# Nanobody recognition of an acidic surface on a DUF6894 protein

A strand glutamate, lying near a small patch of nonpolar side chains, marked the site on this DUF6894 domain-containing protein from the Rhizobium/Agrobacterium group. The binder was a 124-residue nanobody. All structures and outcomes described here came from computation, and none was measured experimentally.

Target sequence: MAIYFFHLRDGETFEEDTVGVELEDVDSARTEAIVAAREMLAEQITLGAPIGNPIFEVCEGDHVVIFKLVFRDILHS

Starting nanobody: QVKLEESGGGLVQAGGSLRLSCAASERILSRYAMAWFRQAPGAEREFVAVIKWYTGHTYYADSVKGRFTISRDNAKVTVYLQMNNLKREDTAVYFCAVDLGAFGSTTPEDYDYWGQGTQVTVSS

In silico complex, binder last:
Amino acid sequence: MAIYFFHLRDGETFEEDTVGVELEDVDSARTEAIVAAREMLAEQITLGAPIGNPIFEVCEGDHVVIFKLVFRDILHS
Amino acid sequence: QVKLEESGGGLVQAGGSLRLSCAASERILSRYAMAWFRQAPGAEREFVAVIKWYTGHTYYADSVKGRFTISRDNAKVTVYLQMNNLKREDTAVYFCAVDLGAFGSTTPEDYDYWGQGTQVTVSS
Repeated sequence: MAIYFFHLRDGETFEEDTVGVELEDVDSARTEAIVAAREMLAEQITLGAPIGNPIFEVCEGDHVVIFKLVFRDILHS
Repeated sequence: QVKLEESGGGLVQAGGSLRLSCAASERILSRYAMAWFRQAPGAEREFVAVIKWYTGHTYYADSVKGRFTISRDNAKVTVYLQMNNLKREDTAVYFCAVDLGAFGSTTPEDYDYWGQGTQVTVSS
């Protein structure tokens, strides 16, 4: 178990995740990032909001980014 | 202007359960997180739980972890708090709050909108 922080970058905008979420391991964090990104994209489409080019920058603890998830990449299924 | 209204409070015996609801008066067109805080008489407002903008990411105060569950209705700006195995120490006015961001916070000063509160009283 570890705490993962899902910071959100969208162009020049950066939103820091200071709360985090406790997950089993990095594979769980990757799965959760994909699920969260899909839900966020769906909500933006429902609201008629611009999608932009958002990216999760996922950290374990408060240190270095361990992986990135480009939201648009999940649309290539 | 977003207005929040809590409901579902009341009197319950220790070991019992309650479900609180909080609904916003209008849709929020940006990212937002929703949280519950509580305030016992003579005490500071304390964090209970937060649910982030995207479903499945929640965080709880240690005192309620395993007993309380926060959830939201994806179709509207509504948050719930399922409170199980209630204890006398859970007696407080419960407030919902909205942070205009994706992630929320455990710090009450970070929240943009607040409800008026609903009383939860846990008797022996």

Numbering runs sequentially along each chain, without an antibody scheme. That glutamate, target Glu15, initially hydrogen-bonded to the backbone of the nanobody's CDR3 loop. CDR2 lay between the target's Asp17–Gly20 loop and the helix bearing Glu32 and Met40, while CDR1 reached target Leu8 and Asp10.

Every mutation was in the nanobody, and contact partners belong to the target unless stated otherwise. Each variant was built on and compared with the current lead, which changed only where noted.

## CDR2 and the edge of CDR3

Tyr54Phe removed the hydroxyl from a CDR2 residue that only grazed Glu39. Predicted affinity fell. The variant could not be placed reliably on the target, and so faint an original contact did not explain why.

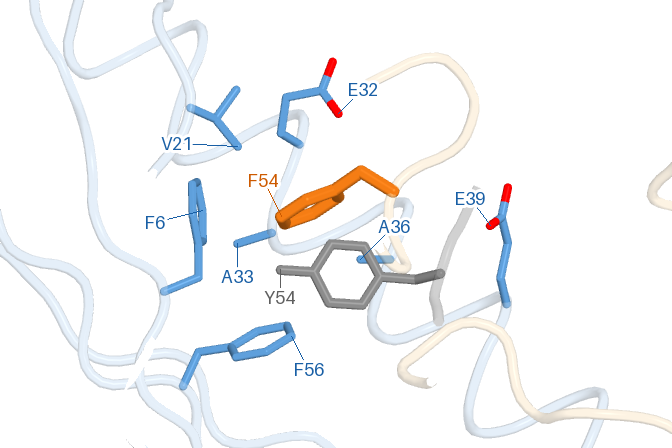
Tyr54Phe near target Glu32, Ala36 and Glu39, with the old side chain gray, the new one orange and target residues blue. These views use one predicted model apiece and draw its polar contacts as dashes; the description keeps to bonds found in a majority of the models.

Lys52Arg changed a CDR2 residue that formed a salt bridge with Asp17, lay against Val19 and hydrogen-bonded to the Gly20 backbone. The predicted effect was positive, and this variant became the current lead. Arginine kept both polar interactions and rested against Val21, while nanobody Phe103 gained Phe56. Its broad guanidinium group probably bridged the acid and the backbone more readily.

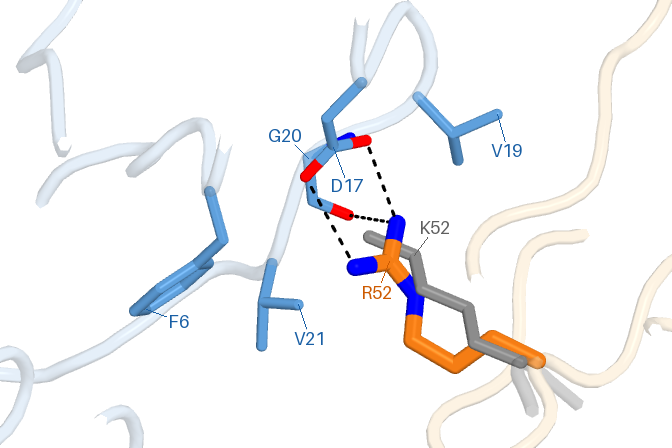
Lys52Arg with target Asp17, Val19, Gly20 and Val21.

Tyr54Gln replaced a ring that now leaned on Ala36 and Met40. The variant underperformed in silico. No dependable binding mode emerged, perhaps because a flexible amide covered this nonpolar stretch of helix poorly.

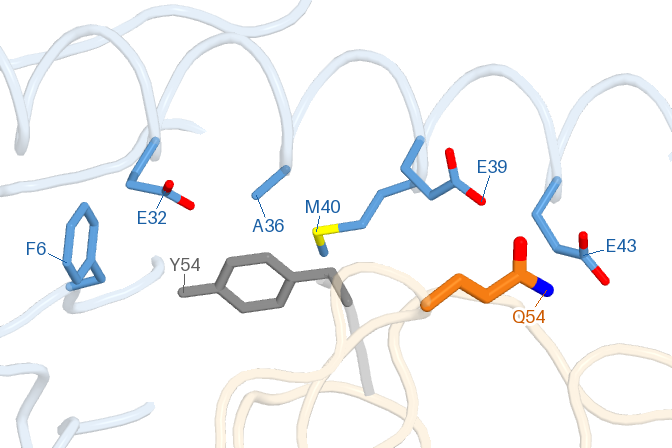
Tyr54Gln beside target Ala36, Glu39 and Met40.

Gly101Ile added a branched side chain in CDR3, where glycine had brushed Glu15. A predicted loss followed. The complex was uncertain; the loop may have needed glycine's flexibility or lacked room for isoleucine.

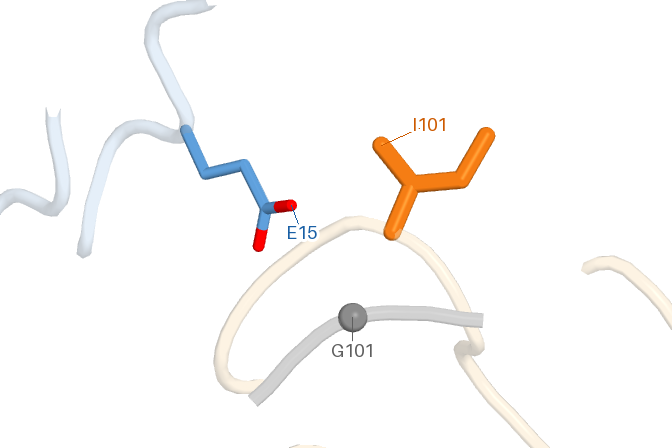
Gly101Ile beside target Glu15.

Thr55Gly removed a CDR2 side chain that hydrogen-bonded to Glu32 and touched Ala36, at a position whose backbone bonded to Glu39. Predicted affinity was essentially unchanged, and threonine stayed. Glycine merely skimmed Glu39, suggesting that the lost contacts had little net value in this setting.

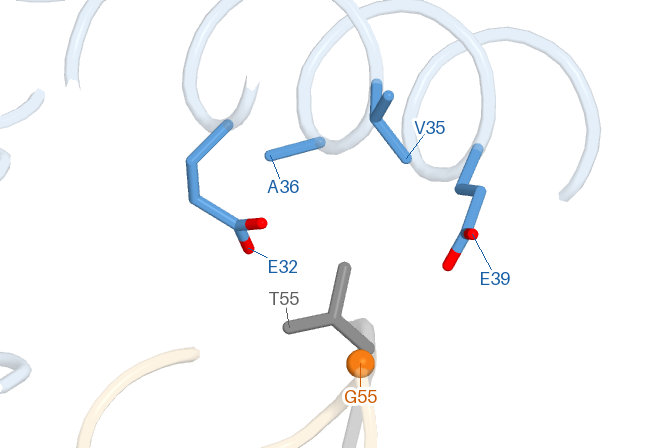
Thr55Gly with target Glu32, Ala36 and Glu39.

Tyr54Lys put a positive charge in place of the ring against Ala36 and Met40. The predicted loss was large. No convincing complex formed despite the nearby glutamates, so charge apparently could not stand in for tyrosine.

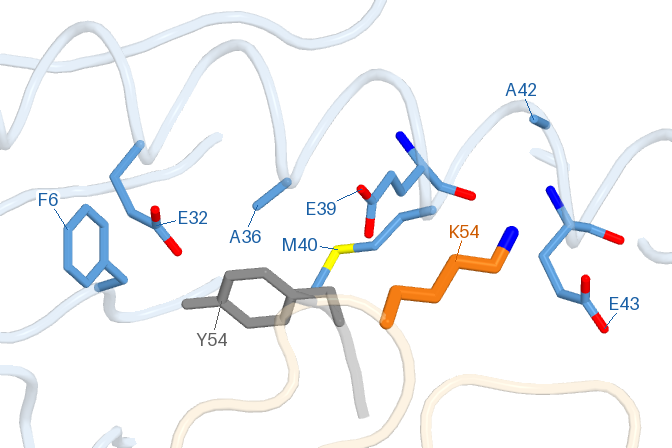
Tyr54Lys overlaid on the earlier pose, near target Ala36, Glu39, Met40 and Glu43.

## The loops across the strand and helix

His57Tyr, Gly101Asp and Phe103Tyr were introduced together. In CDR2, His57 had touched Val21 and hydrogen-bonded to Glu32. In CDR3, Gly101 had grazed Glu15, and Phe103 had nestled among Phe6, Leu8, Glu15, Asp17 and Phe56. The predicted effect was negative. The nanobody adopted a different pose, with none of the new residues in lasting contact. Repulsion between Asp101 and Glu15, or burial of the Tyr103 hydroxyl, could have contributed, but neither was isolated.

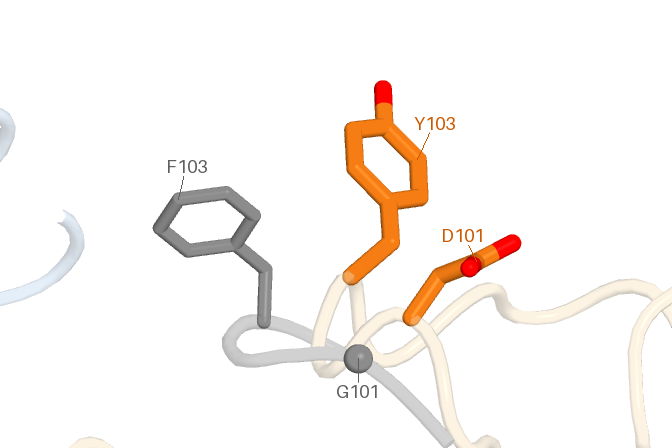
Phe103Tyr and Gly101Asp, with the old binder overlaid on the new pose and no target residue within drawing range.

His57Gly, Ala102Thr and Ser105Gly formed the next variant. Histidine had engaged Val21 and Glu32; in CDR3, the Ala102 backbone had bonded to Glu15 and Ser105 had brushed Thr18 and Val19. This combination outperformed the current lead in silico and replaced it. Thr102 added a side-chain hydrogen bond to Glu15, while Gly57 lost its hold and Gly105 stayed peripheral. Nanobody Thr55 moved toward Phe6 and Phe56, and the Gly56 backbone bonded to Glu32. CDR2 seemed to have resettled, although this comparison could not apportion credit.

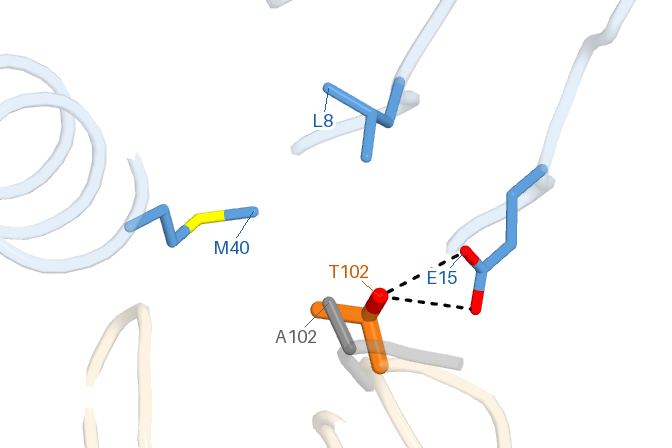
Ala102Thr with target Leu8, Glu15 and Met40.

Arg31Tyr in CDR1 was combined with Tyr54Gly and Gly101Ile. Arg31 had rested against Met40, Tyr54 against Glu39 and Met40, and Gly101 lightly against Glu15. Predicted affinity fell sharply. The model found no trustworthy placement. Gly101Ile had been unfavorable alone, but the individual shares here were unresolved.

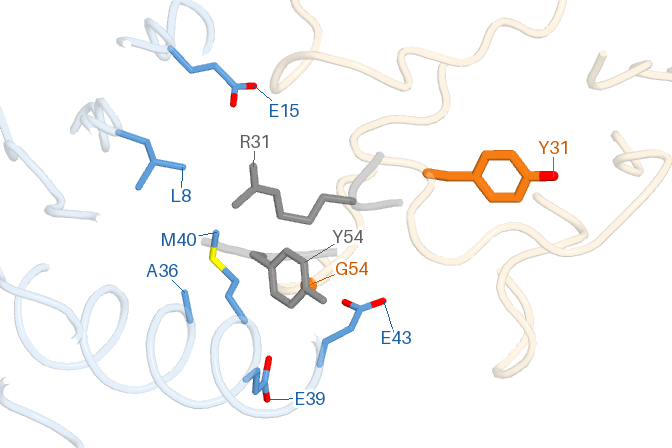
Tyr54Gly and Arg31Tyr overlaid on the earlier pose, with target Leu8, Glu39, Met40 and Glu43.

Thr102Lys exchanged a residue that bonded to Glu15 through both backbone and side chain. The result was a predicted loss. Lysine made only glancing contact with the glutamate, suggesting that a short, well-placed hydroxyl mattered more than opposite charge.

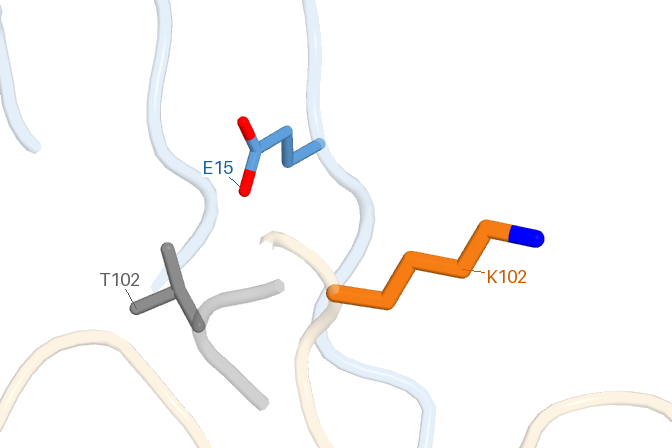
Thr102Lys near target Glu15, with the old binder overlaid on the new pose.

Thr55Gly was tested again, with threonine now lying against Phe6 and Phe56. It gave a large predicted gain and became the current lead. Glycine scarcely reached Glu32, but in CDR1, Arg27 gained Leu47 and Arg31 recovered Leu8 and its starting salt bridge to Asp10. Removing the side chain probably let the nanobody seat better, a benefit that apparently depended on the mutations adopted since the earlier test.

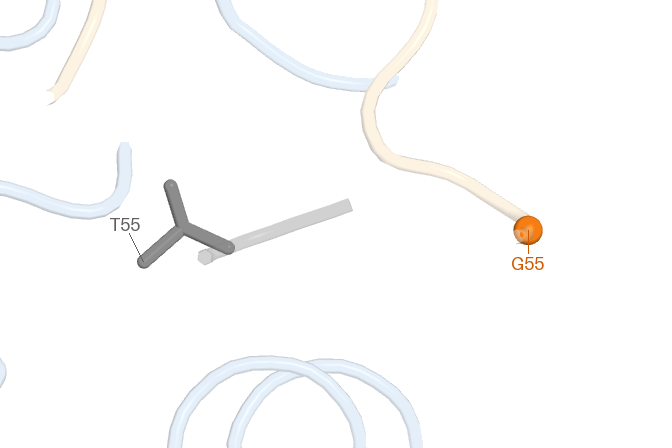
Thr55Gly, with the old binder overlaid on the new pose and no target residue within drawing range.

## The center and rim of the interface

Tyr54Gln, Gly57His and Thr102Ala were applied together. The Tyr54 backbone had bonded to Glu39, Gly57 had skimmed Glu32, and Thr102 had touched Leu8 and Met40 while holding Glu15. The variant underperformed badly in silico. Gln54 lay against Glu39 and His57 regained Val21 and Glu32, but Ala102 kept only its backbone bond. Nanobody Arg31 lost Leu8 and Asp10, hinting at disruption beyond the mutated sites.

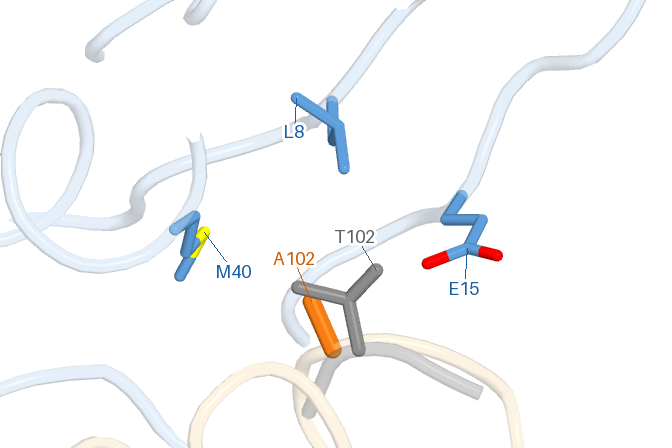
Thr102Ala from the combined variant, with target Leu8, Glu15 and Met40.

Thr102Ala alone removed the side chain that contacted Leu8, Met40 and Glu15. Predicted affinity dropped steeply. The backbone bond survived, but nanobody Tyr32 lost Glu43 and Gly56 lost Glu32. Threonine probably suited this mixed surface by offering a hydroxyl to the acid and a methyl to its nonpolar neighbors.

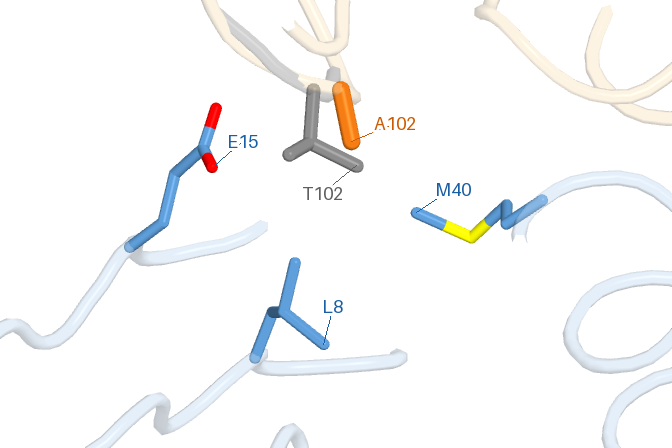
Thr102Ala with target Leu8, Glu15 and Met40.

Arg27Ala shortened the CDR1 residue lying against Leu47. The predicted effect was strongly negative. Alanine made no persistent contact, and nanobody Arg31 and Tyr32 lost interactions too, so the long arginine may have steadied the whole loop.

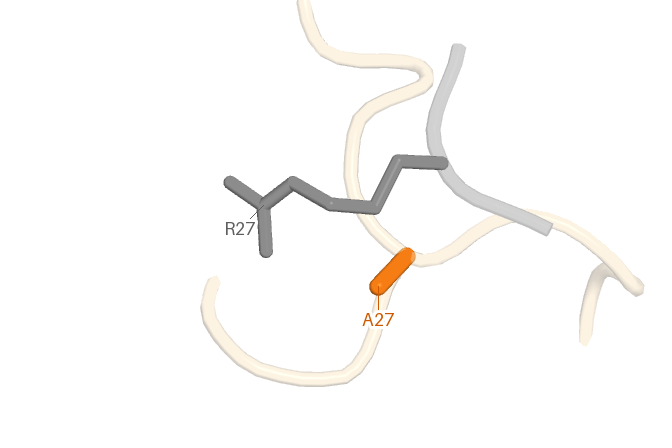
Arg27Ala, with the old binder overlaid on the new pose and no target residue within drawing range.

Tyr54Gln was then examined singly, where tyrosine's backbone bonded to Glu39. This produced a predicted loss. Glutamine disengaged, and CDR1 traded its Leu8 and Asp10 contacts for new ones from Leu29 and Ser30 to Glu43. Tyrosine may have helped position the loops even without direct ring contact.

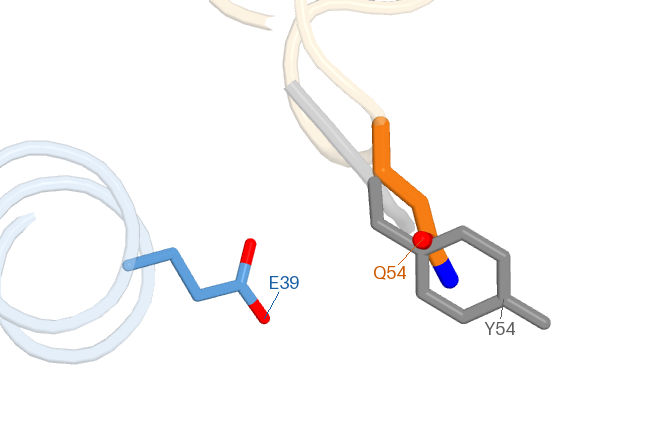
Tyr54Gln beside target Glu39.

Gly105Ser restored the starting residue at a position that grazed Val19. Predicted affinity fell markedly. Serine touched Val19 just as lightly, but the pose shifted and CDR1 lost Leu47, Leu8 and Asp10. The local contact did not explain this; glycine possibly permitted a favorable CDR3 conformation.

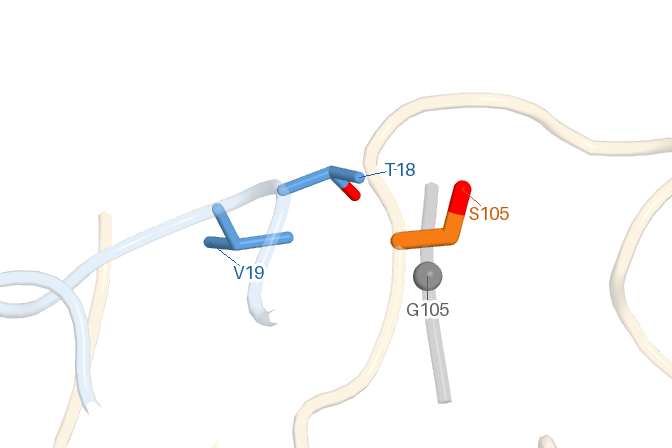
Gly105Ser with target Thr18 and Val19.

Gly57His returned histidine to a position that skimmed Glu32. A large predicted loss resulted. Histidine again met Val21 and hydrogen-bonded to Glu32, yet nanobody Arg27 lost Leu47 and Tyr32 lost Glu43. Its bulk probably bought local contacts at the expense of the CDR1 fit.

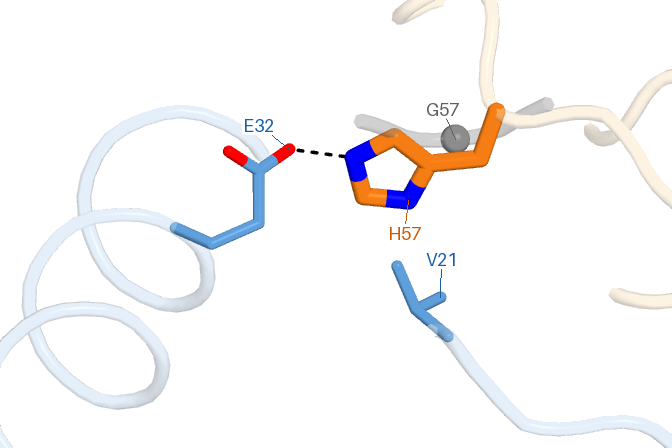
Gly57His with target Val21 and Glu32.

Tyr54Gln, Gly57His and Gly105Ser together altered the residue backbone-bonded to Glu39 and the glycines near Glu32 and Val19. The predicted effect was heavily negative. Gln54 kept the backbone bond, His57 touched Val21 and Glu32, and Ser105 stayed peripheral. CDR1 again lost Leu47, Leu8 and Asp10, in keeping with the single mutations.

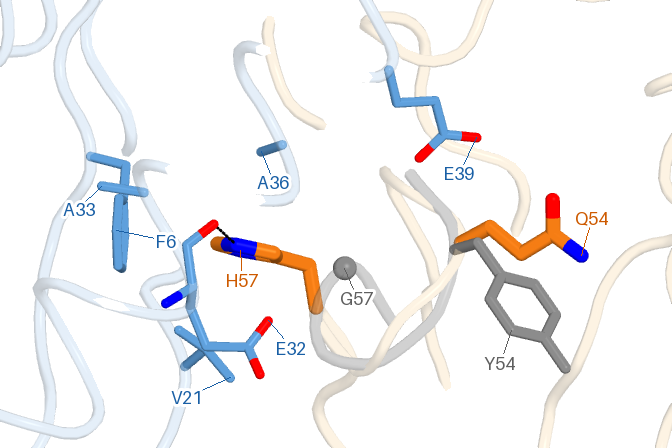
Tyr54Gln and Gly57His with target Val21, Glu32 and Glu39.

Arg27Leu, Tyr32Asp and Gly56Asn changed residues that respectively touched Leu47, hydrogen-bonded to Glu43 and bonded through the backbone to Glu32. In silico, the variant underperformed by a wide margin. Asn56 preserved its backbone bond, whereas Leu27 and Asp32 lost contact. Aspartate may have been repelled by Glu43, although the mutations were not separated.

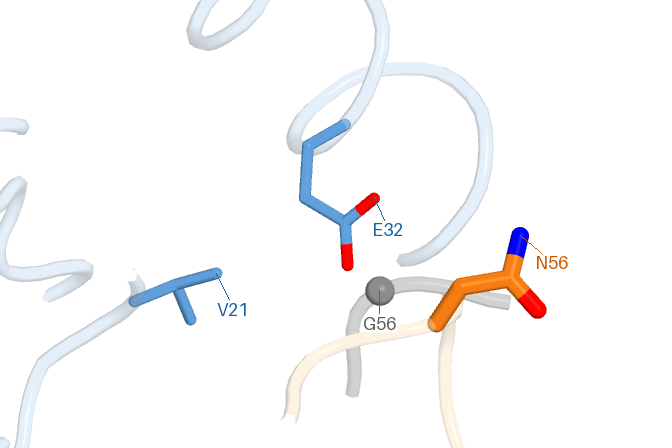
Gly56Asn with target Val21 and Glu32.

## The complete interface

The best design overall carried Lys52Arg, Thr55Gly, His57Gly, Ala102Thr and Ser105Gly. Its interface was modelled with confidence, and its predicted gain over the starting nanobody was large.

Final nanobody: QVKLEESGGGLVQAGGSLRLSCAASERILSRYAMAWFRQAPGAEREFVAVIRWYGGGTYYADSVKGRFTISRDNAKVTVYLQMNNLKREDTAVYFCAVDLGTFGGTTPEDYDYWGQGTQVTVSS

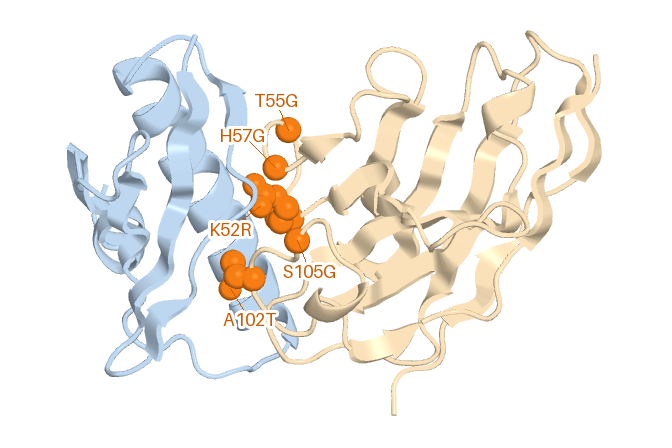
The final complex, with the target pale blue, the binder pale orange and side chains that differ from the start as orange spheres.

The predictions favored a small hydroxyl-bearing side chain at nanobody position 102, bonding to Glu15 beside Leu8 and Met40, and arginine at 52 for Asp17 and the Gly20 backbone. Nanobody Phe103 and Trp53 covered the nonpolar patch around Phe6, though neither was tested alone. In CDR1, the favored arrangement placed the long Arg27 against Leu47, Arg31 at Asp10 and Tyr32 at Glu43, which also paired with framework Arg72.

The predictions also favored keeping Tyr54 and having glycine at 57, 101 and 105, as well as at 55 once the surrounding loops had changed. They argued against lysine at 54 or 102 despite the acidic surface, and against added bulk that gained a local contact while displacing CDR1.